# Mutating a minibinder against methionine aminopeptidase

The target was a bacterial methionine aminopeptidase.

Target sequence: MVPRDTSKMFIVGKPTIMGERLCRITQESLYLALRMVKPGINLREIGAAIQKFVEAEGFSVVREYCGHGIGRGFHEEPQVLHYDSRETNVVLKPGMTFTIEPMVNAGKKEIRTMKDGWTVKTKDRSLSAQYEHTIVVTDNGCEILTLRKDDTIPAIISHDE

Starting binder sequence: VEVLDLSVFEDMANPKPIRKVAKRILEISKKDPSINLFHVSVKDGGLRARSSSSVRTYSFDLR

The predicted pose of the binder on its target:
Amino acid sequence: MVPRDTSKMFIVGKPTIMGERLCRITQESLYLALRMVKPGINLREIGAAIQKFVEAEGFSVVREYCGHGIGRGFHEEPQVLHYDSRETNVVLKPGMTFTIEPMVNAGKKEIRTMKDGWTVKTKDRSLSAQYEHTIVVTDNGCEILTLRKDDTIPAIISHDE
Amino acid sequence: VEVLDLSVFEDMANPKPIRKVAKRILEISKKDPSINLFHVSVKDGGLRARSSSSVRTYSFDLR
């Protein structure tokens, strides 16, 4: 049985312009990554694309958290970074199941754990947002296993030639 | 104030935690309107929430 991890941002009342933009850009970074998933692509390319998109908006990608493979155990391979890393060399194959879950800060990327040992905040106290889907790589794209009624991306993404 | 609709998770999470998390989020935001962005997640069938001013916190249990 494969767990289905997912998350999104919710806005209560009237957001600030920065807060609304942060949430929108974070979701769009997830969506652009989902559209890149297919057999033969390297996860490094996906992480690099997320980072480039987010940084072009003046935001940053949190480094400490990444997507992960989904299976019967805890944190299975692959590790899915949301930034470019020379150490990332994973070529996607059909049937691979994992999360993509970019965490984006409105300010700088650094975070810190507070004195209580479990509360984590941005080092500069800027807002942070996160969106997450669990997907499976198909023969020609991916299927989003956690699609919600309010998503604006199709559950099955196909790259037919 | 717009309605907070966590029912988008109804296929993936237990309805009791959904209602508890929604109530708690609304209480926090009513008490301090500057806290109005929340991250809500489903992990292993459990529902969790945090405000956007914290990157990761489990300072309140909304499951």
């Amino acid at each position: 049985m494969v767990p289905r991890d997912t998350s999104k941002m919710f806005i209560v009342g009237k957001p600030t312009i920065m807060g609304e933009r942060l949430c929108r850009i974070t979701q769009e970074s997830l969506y652009l990554a989902l559209r890149m998933v297919k057999p033969g692509i390297n996860l490094r390319e996906i992480g690099a694309a997320i980072q480039k998109f987010v940084e072009a908006e003046g935001f940053s990608v949190v480094r400490e958290y990444c997507g992960h493979g989904i299976g019967r155990g805890f944190h299975e391979e692959p590790q899915v970074l949301h930034y470019d890393s020379r150490e990332t060399n994973v070529v996607l194959k059909p049937g691979m199941t994992f999360t993509i879950e970019p965490m984006v800060n409105a300010g700088k990327k650094e975070i810190r754990t507070m004195k209580d040992g479990w509360t984590v905040k941005t080092k500069d106290r800027s807002l942070s947002a996160q969106y997450e889907h669990t997907i499976v790589v198909t023969d020609n794209g991916c299927e989003i296993l956690t699609l919600r009624k309010d998503d604006t991306i199709p559950a099955i993404i196909s790259h037919d030639e | 104030v717009e309605v907070l609709d966590l029912s988008v998770f109804e296929d993936m999470a237990n309805p009791k935690p959904i209602r508890k998390v929604a109530k708690r989020i609304l209480e926090i935001s009513k008490k301090d309107p500057s806290i109005n962005l929340f991250h809500v997640s489903v992990k292993d069938g459990g529902l969790r929430a945090r405000s956007s001013s914290s990157v990761r916190t489990y300072s309140f249990d909304l499951r």

All structures and binding outcomes described here were computed, not measured.

## The binder's loops

The first variant changed binder tyrosine 58, which had no steady target contact, to arginine. The mutation was predicted to be beneficial and was carried forward. Arg58 lay against the target's Trp118, and the gain may reflect the attraction between a positively charged side chain and an aromatic ring.

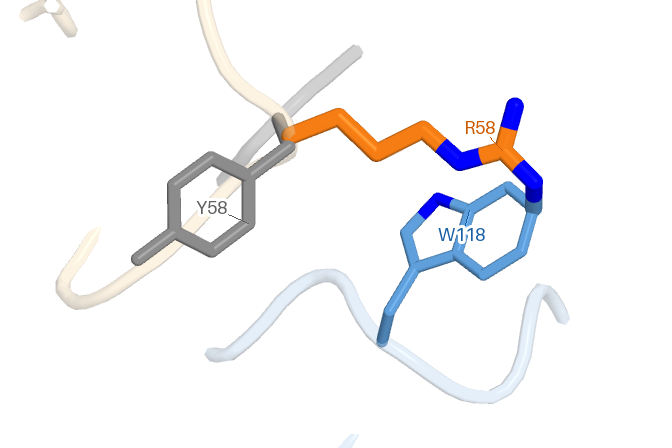
Tyrosine 58 to arginine beside target Trp118, with the old side chain in gray, the new one in orange and the target in blue. Here and below, any dashes link polar atoms that lie close in one sampled model; the text counts only contacts that most of the models share.

Binder leucine 6, which rested against the target's Phe10, was changed to tyrosine. This variant was predicted to bind worse than the best design so far and was dropped. Tyr6 found no steady partner, and binder Val8 also lost touch with Phe10, suggesting that the larger ring disturbed a hydrophobic cluster.

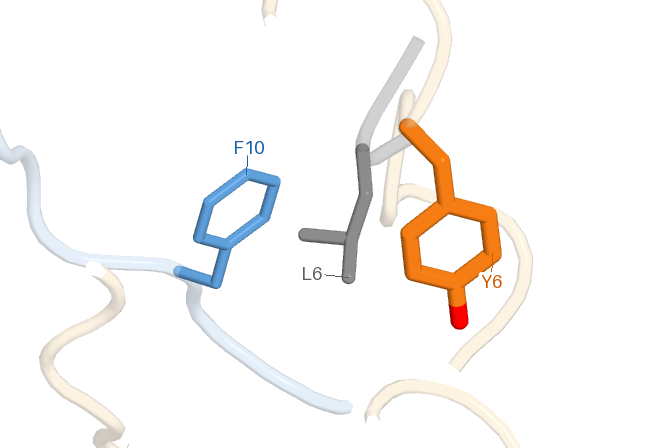
Leucine 6 to tyrosine, shown with target Phe10.

Next, binder valine 8 became tryptophan. The valine had touched the target's Phe10, Arg148, Lys149 and Asp150. The predicted effect was negative, so valine stayed. Trp8 reached target Lys8 but left Lys149 and Asp150, while binder Phe9 lost target Thr6 and Arg148. The bulky indole probably displaced its neighbor.

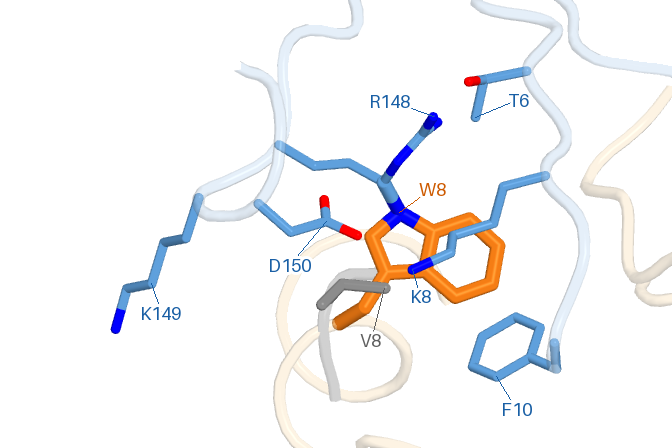
Valine 8 to tryptophan among target Lys8, Phe10, Arg148, Lys149 and Asp150.

Binder serine 52, whose hydroxyl and backbone both hydrogen-bonded to the backbone of target Ser128, was mutated to alanine. The variant was predicted to bind better and became the best design so far. Ala52 kept the bond between backbones and nestled against target Leu127. A small nonpolar contact was apparently worth more here than the hydroxyl's bond, perhaps because a hydroxyl must shed water to enter an interface.

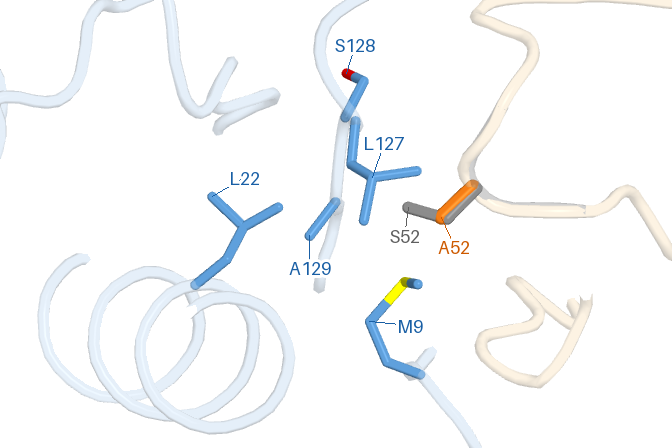
Serine 52 to alanine near target Leu127, Ser128 and Ala129.

Changing binder methionine 12 to phenylalanine replaced a side chain that touched the target's Thr6 and Thr146. The mutation was predicted to be neutral and was not kept. Phe12 gave up Thr146 and spread across target Thr6, Ser7, Lys8, Phe10 and Arg148. This wider footprint brought no predicted advantage, which the contacts alone did not explain.

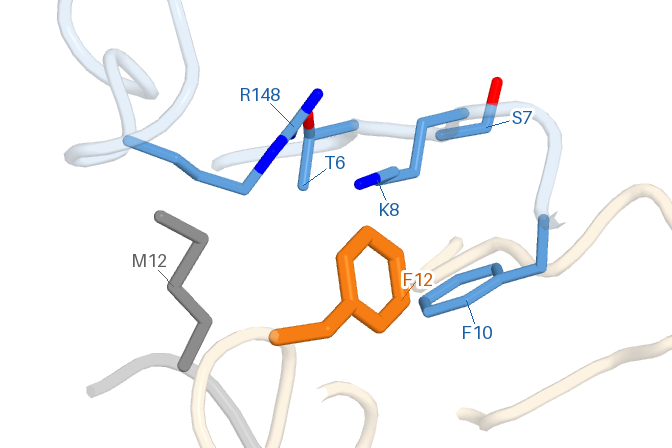
Methionine 12 to phenylalanine near target Thr6, Ser7, Lys8, Phe10 and Arg148, with the old binder laid onto the new pose.

## Along the target's stretch from Asp5 to Val12

One variant combined binder valine 8 to glutamate with phenylalanine 38 to asparagine. Val8 sat between target Phe10 and the loop from Arg148 to Asp150. Phe38, in the binder's first strand, paired with the backbone of target Phe10 and covered target Val12. The predicted effect was strongly negative, and both mutations were discarded. The binder could no longer be placed on the target with confidence. Losing hydrophobic side chains was a plausible cause, but their separate roles were unresolved.

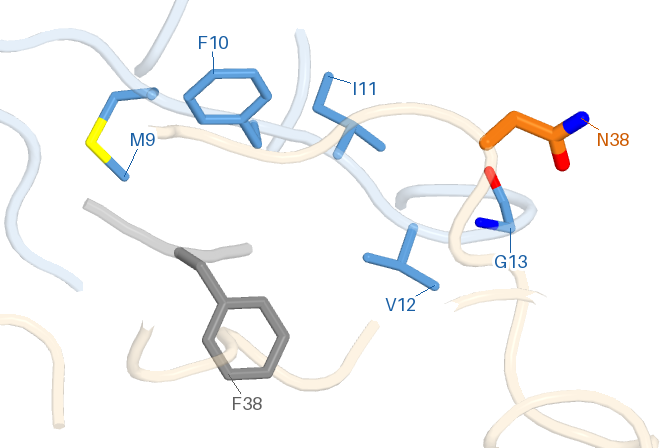
Phenylalanine 38 to asparagine beside target Met9 through Gly13, with the variant laid onto the earlier design's pose.

Binder valine 8 to lysine was then paired with arginine 56 to tyrosine. Val8 had the same partners as before, while Arg56 touched target Val120 and bonded to its backbone. The pair was predicted to be deleterious and was dropped. Tyr56 preserved the Val120 contacts, but binder Lys8 retained only target Asp150, and binder Leu6 and Ser7 lost target Phe10 and Lys149, respectively. This pointed toward position 8, although neither mutation was tested alone.

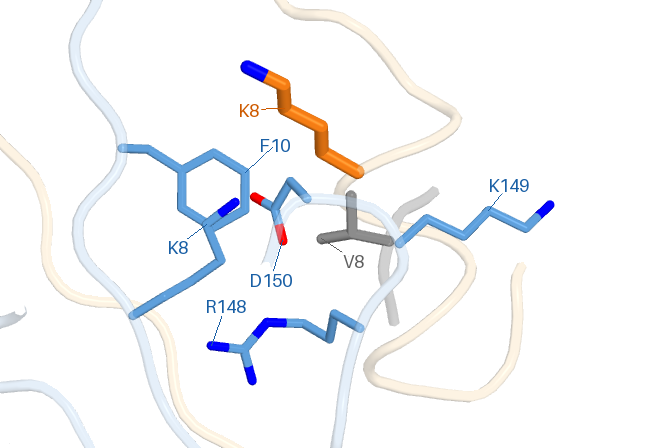
Valine 8 to lysine, shown with target Phe10, Arg148, Lys149 and Asp150.

Binder lysine 43, a strand residue then lying against target Asp5, became serine. The predicted effect was neutral, and lysine was retained. Ser43 hydrogen-bonded to Asp5, so one favorable interaction with this acidic residue may simply have replaced another.

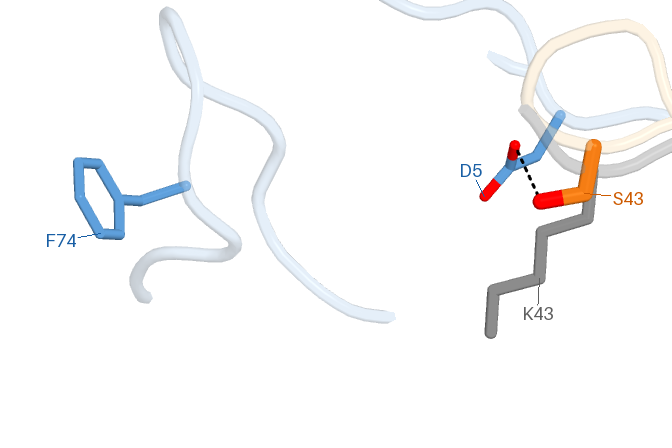
Lysine 43 to serine near target Asp5 and Phe74.

## Around the target's Val120, Val12 and Gln130

Binder aspartate 11 to glycine came together with valine 55 to isoleucine. Asp11 had no lasting target contact, whereas Val55 touched target Tyr65, Met103, Val120 and Lys121 and paired with the Val120 backbone. Predicted to bind better, this variant became the best design so far. Ile55 kept the backbone bond and traded Lys121 for target Ile111 and Thr122, while Gly11 had no steady partner. The extra carbon may have filled the hydrophobic pocket more fully, but glycine could also have helped by changing its loop's flexibility or charge.

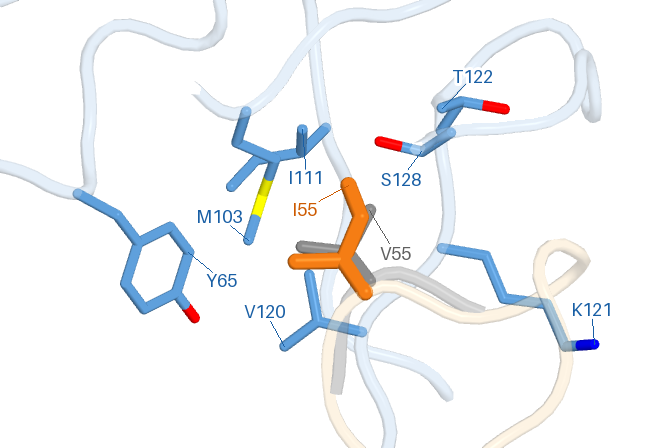
Valine 55 to isoleucine among target Tyr65, Met103, Ile111, Val120, Lys121 and Thr122.

In the binder's helix, serine 29, which touched target Val12, was changed to alanine. This was predicted to be neutral and was not adopted. Ala29 made the same contact, suggesting that the hydroxyl mattered little.

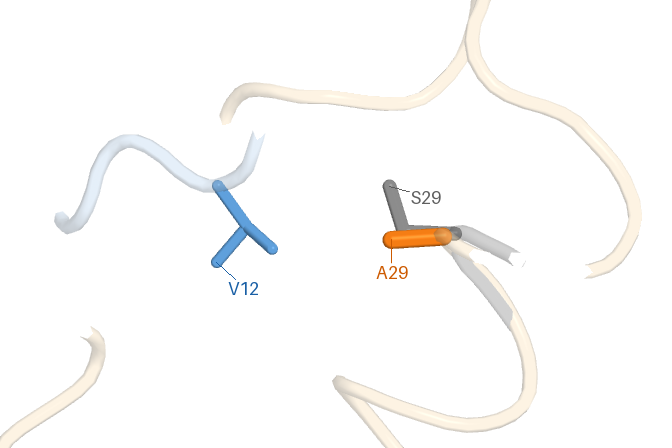
Serine 29 to alanine beside target Val12.

Binder histidine 39 was mutated to asparagine. From the first strand, the histidine had hydrogen-bonded to target Ser7 and leaned against Ser7, Met9 and Gln130. The variant was predicted to bind about as well as the best design so far, and histidine stayed. Asn39 kept the Ser7 bond and the Met9 contact and bonded to the Gln130 backbone, so it probably served as a comparable polar partner.

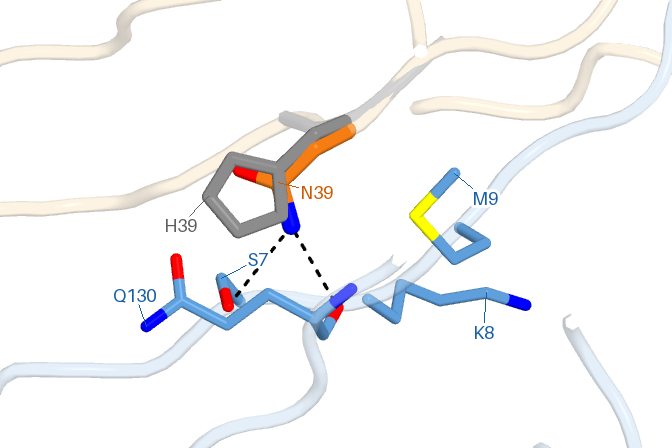
Histidine 39 to asparagine near target Ser7, Met9 and Gln130.

Another variant joined binder asparagine 36 to threonine with isoleucine 55 to serine. Asn36 had bonded to the backbones of target Val12 and Lys14, and Ile55 had occupied the pocket around target Val120. The combination was predicted to be deleterious and was set aside. Thr36 kept the Val12 bond, lost the Lys14 bond and touched target Val12, Lys14 and Pro15. Ser55 made no steady contact, and binder Ala52 lost target Leu127. Emptying the pocket seemed the likelier cause, though threonine may have contributed.

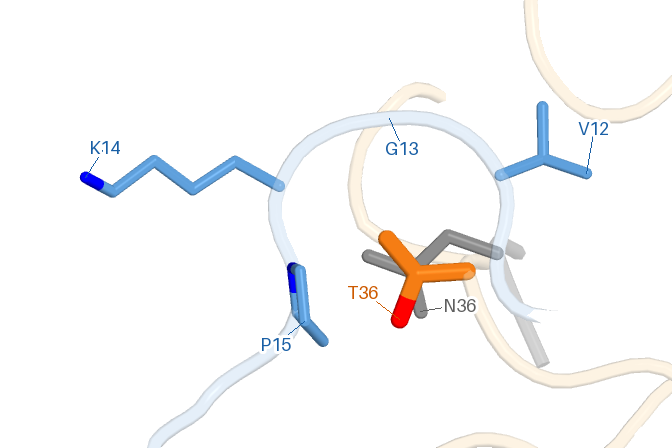
Asparagine 36 to threonine beside target Val12, Gly13, Lys14 and Pro15.

## The binder's strands and helix

Binder valine 40, which paired with the backbone of target Lys8 and touched target Phe10, became methionine. The variant was predicted to bind worse and was dropped. Met40 kept both interactions, so the contacts did not explain the result. One possibility is that valine, branched close to the backbone, supported the strand shape better.

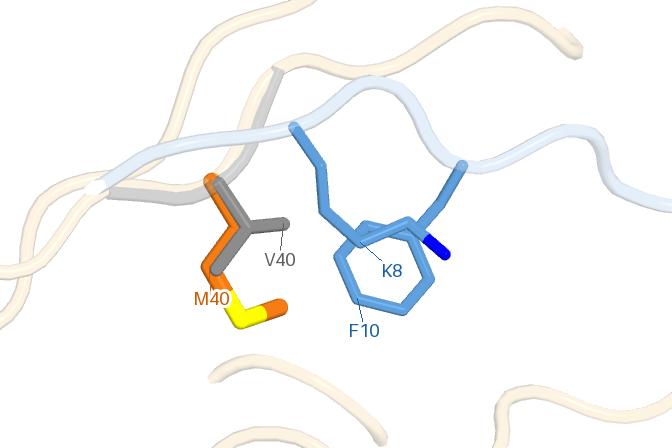
Valine 40 to methionine near target Lys8 and Phe10.

Binder lysine 43 to glutamate was tested with arginine 50 to glutamine. In the best design so far, Lys43 touched target Asp5 and by now also formed salt bridges with target Glu101 and Glu132. Arg50, in the second strand, hydrogen-bonded to target Gln130. The predicted effect was negative, and neither mutation was kept. Glu43 lost the bridges and put a negative charge near Asp5, while Gln50 had no steady partner. Since serine had been tolerated at position 43, repulsion was a plausible cause, but the lost Arg50 bond could also have mattered.

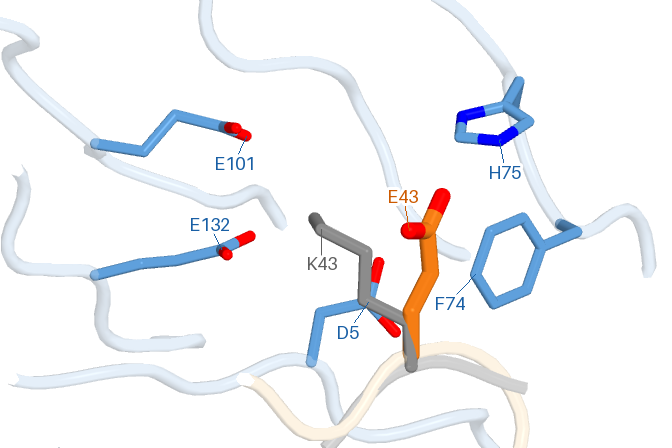
Lysine 43 to glutamate, shown with target Asp5, Glu101 and Glu132.

Binder phenylalanine 38, with its ring against target Val12 and its backbone bonded to target Phe10, was changed to glutamine. This mutation was predicted to be strongly deleterious and was discarded. Gln38 kept the backbone bond but lost Val12, which binder Ile25 now touched. Together with the earlier asparagine-containing variant, this suggested that a polar amide could not replace the ring's hydrophobic surface.

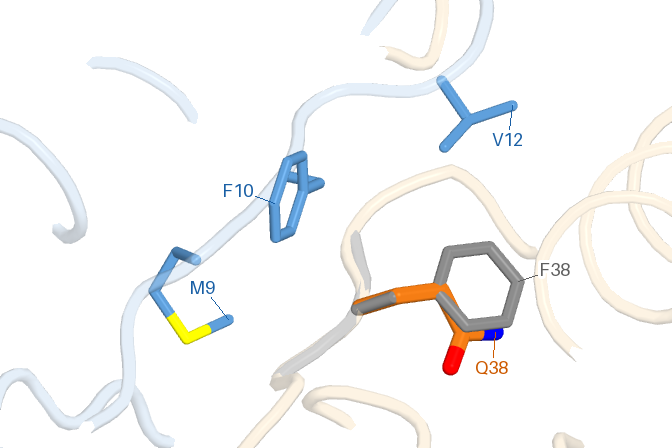
Phenylalanine 38 to glutamine beside target Met9, Phe10 and Val12.

Binder serine 41 to asparagine was combined with alanine 52 to arginine. Ser41 had touched target Ser7, and Ala52 had rested on target Leu127 while bonding to the Ser128 backbone. The variant was predicted to bind worse and was not retained. Asn41 added hydrogen bonds to target Glu132 and the Thr6 backbone, while Arg52 kept its backbone bond but lost Leu127. Arginine may have been too large for a site that suited alanine, although the effects were not separated.

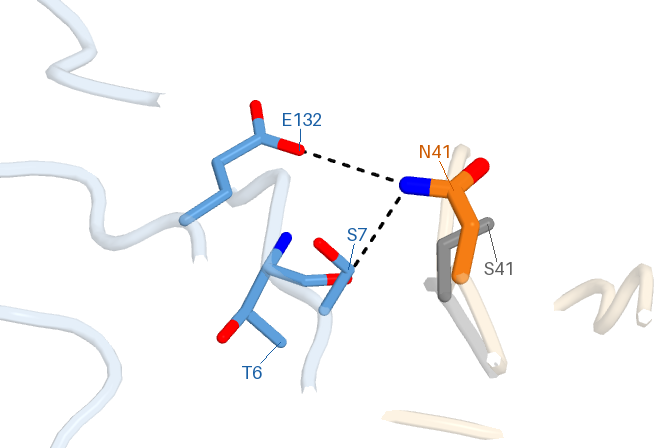
Serine 41 to asparagine near target Thr6, Ser7 and Glu132.

Binder proline 15, a helix residue with no steady target contact, became lysine. The predicted effect was neutral, and proline stayed. Lys15 found no partner either, probably because the position lay away from the interface.

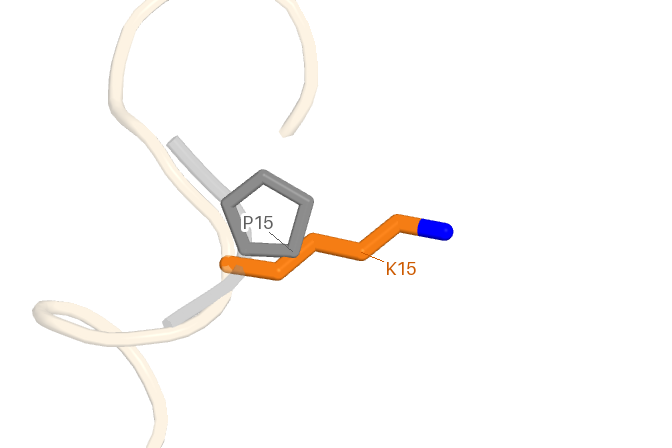
Proline 15 to lysine, with no target residue close enough to be drawn.

## The interface as a whole

The best design overall carried aspartate 11 to glycine, serine 52 to alanine, valine 55 to isoleucine and tyrosine 58 to arginine. It was predicted to bind far better than the starting design, and its interface was modelled with confidence.

Final binder sequence: VEVLDLSVFEGMANPKPIRKVAKRILEISKKDPSINLFHVSVKDGGLRARSASSIRTRSFDLR

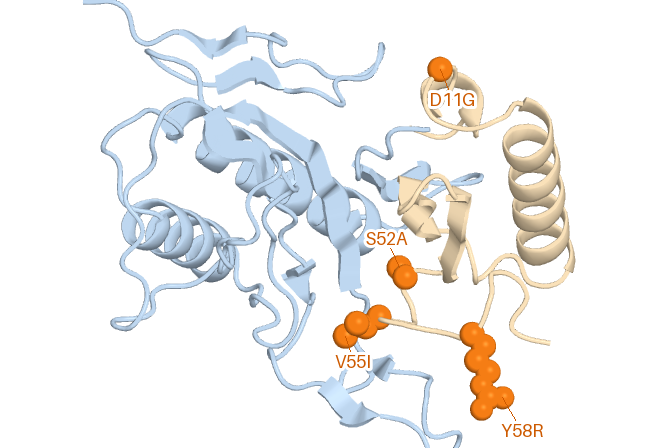
The final complex, with the target in pale blue, the binder in pale orange and the side chains that differ from the start as orange spheres.

The predictions favored a binder whose residues 36, 38, 40 and 42 paired backbone to backbone with the target's stretch from Thr6 to Val12. Side chains mattered even when that pairing survived: binder Phe38 over target Val12 was strongly preferred to glutamine, and binder Val40 was preferred to methionine. Beside target Phe10, the binder's aliphatic Leu6 and Val8 fared better than large aromatic replacements.

In the binder's later loop, the favored combination was a small nonpolar Ala52 against target Leu127, a branched hydrophobic Ile55 in the pocket around target Val120, and Arg58 against target Trp118. Binder positions 12, 15, 29 and 39 tolerated the substitutions tried, and position 43 accepted lysine or serine.

The predictions argued against added bulk at binder positions 6 and 8 and a polar amide at 38. Less certainly, because the evidence came from paired mutations, they also disfavored a charge at 8, a large residue at 52, a small polar residue at 55, the loss of Arg50, and an acid at 43 facing the target's Asp5, Glu101 and Glu132.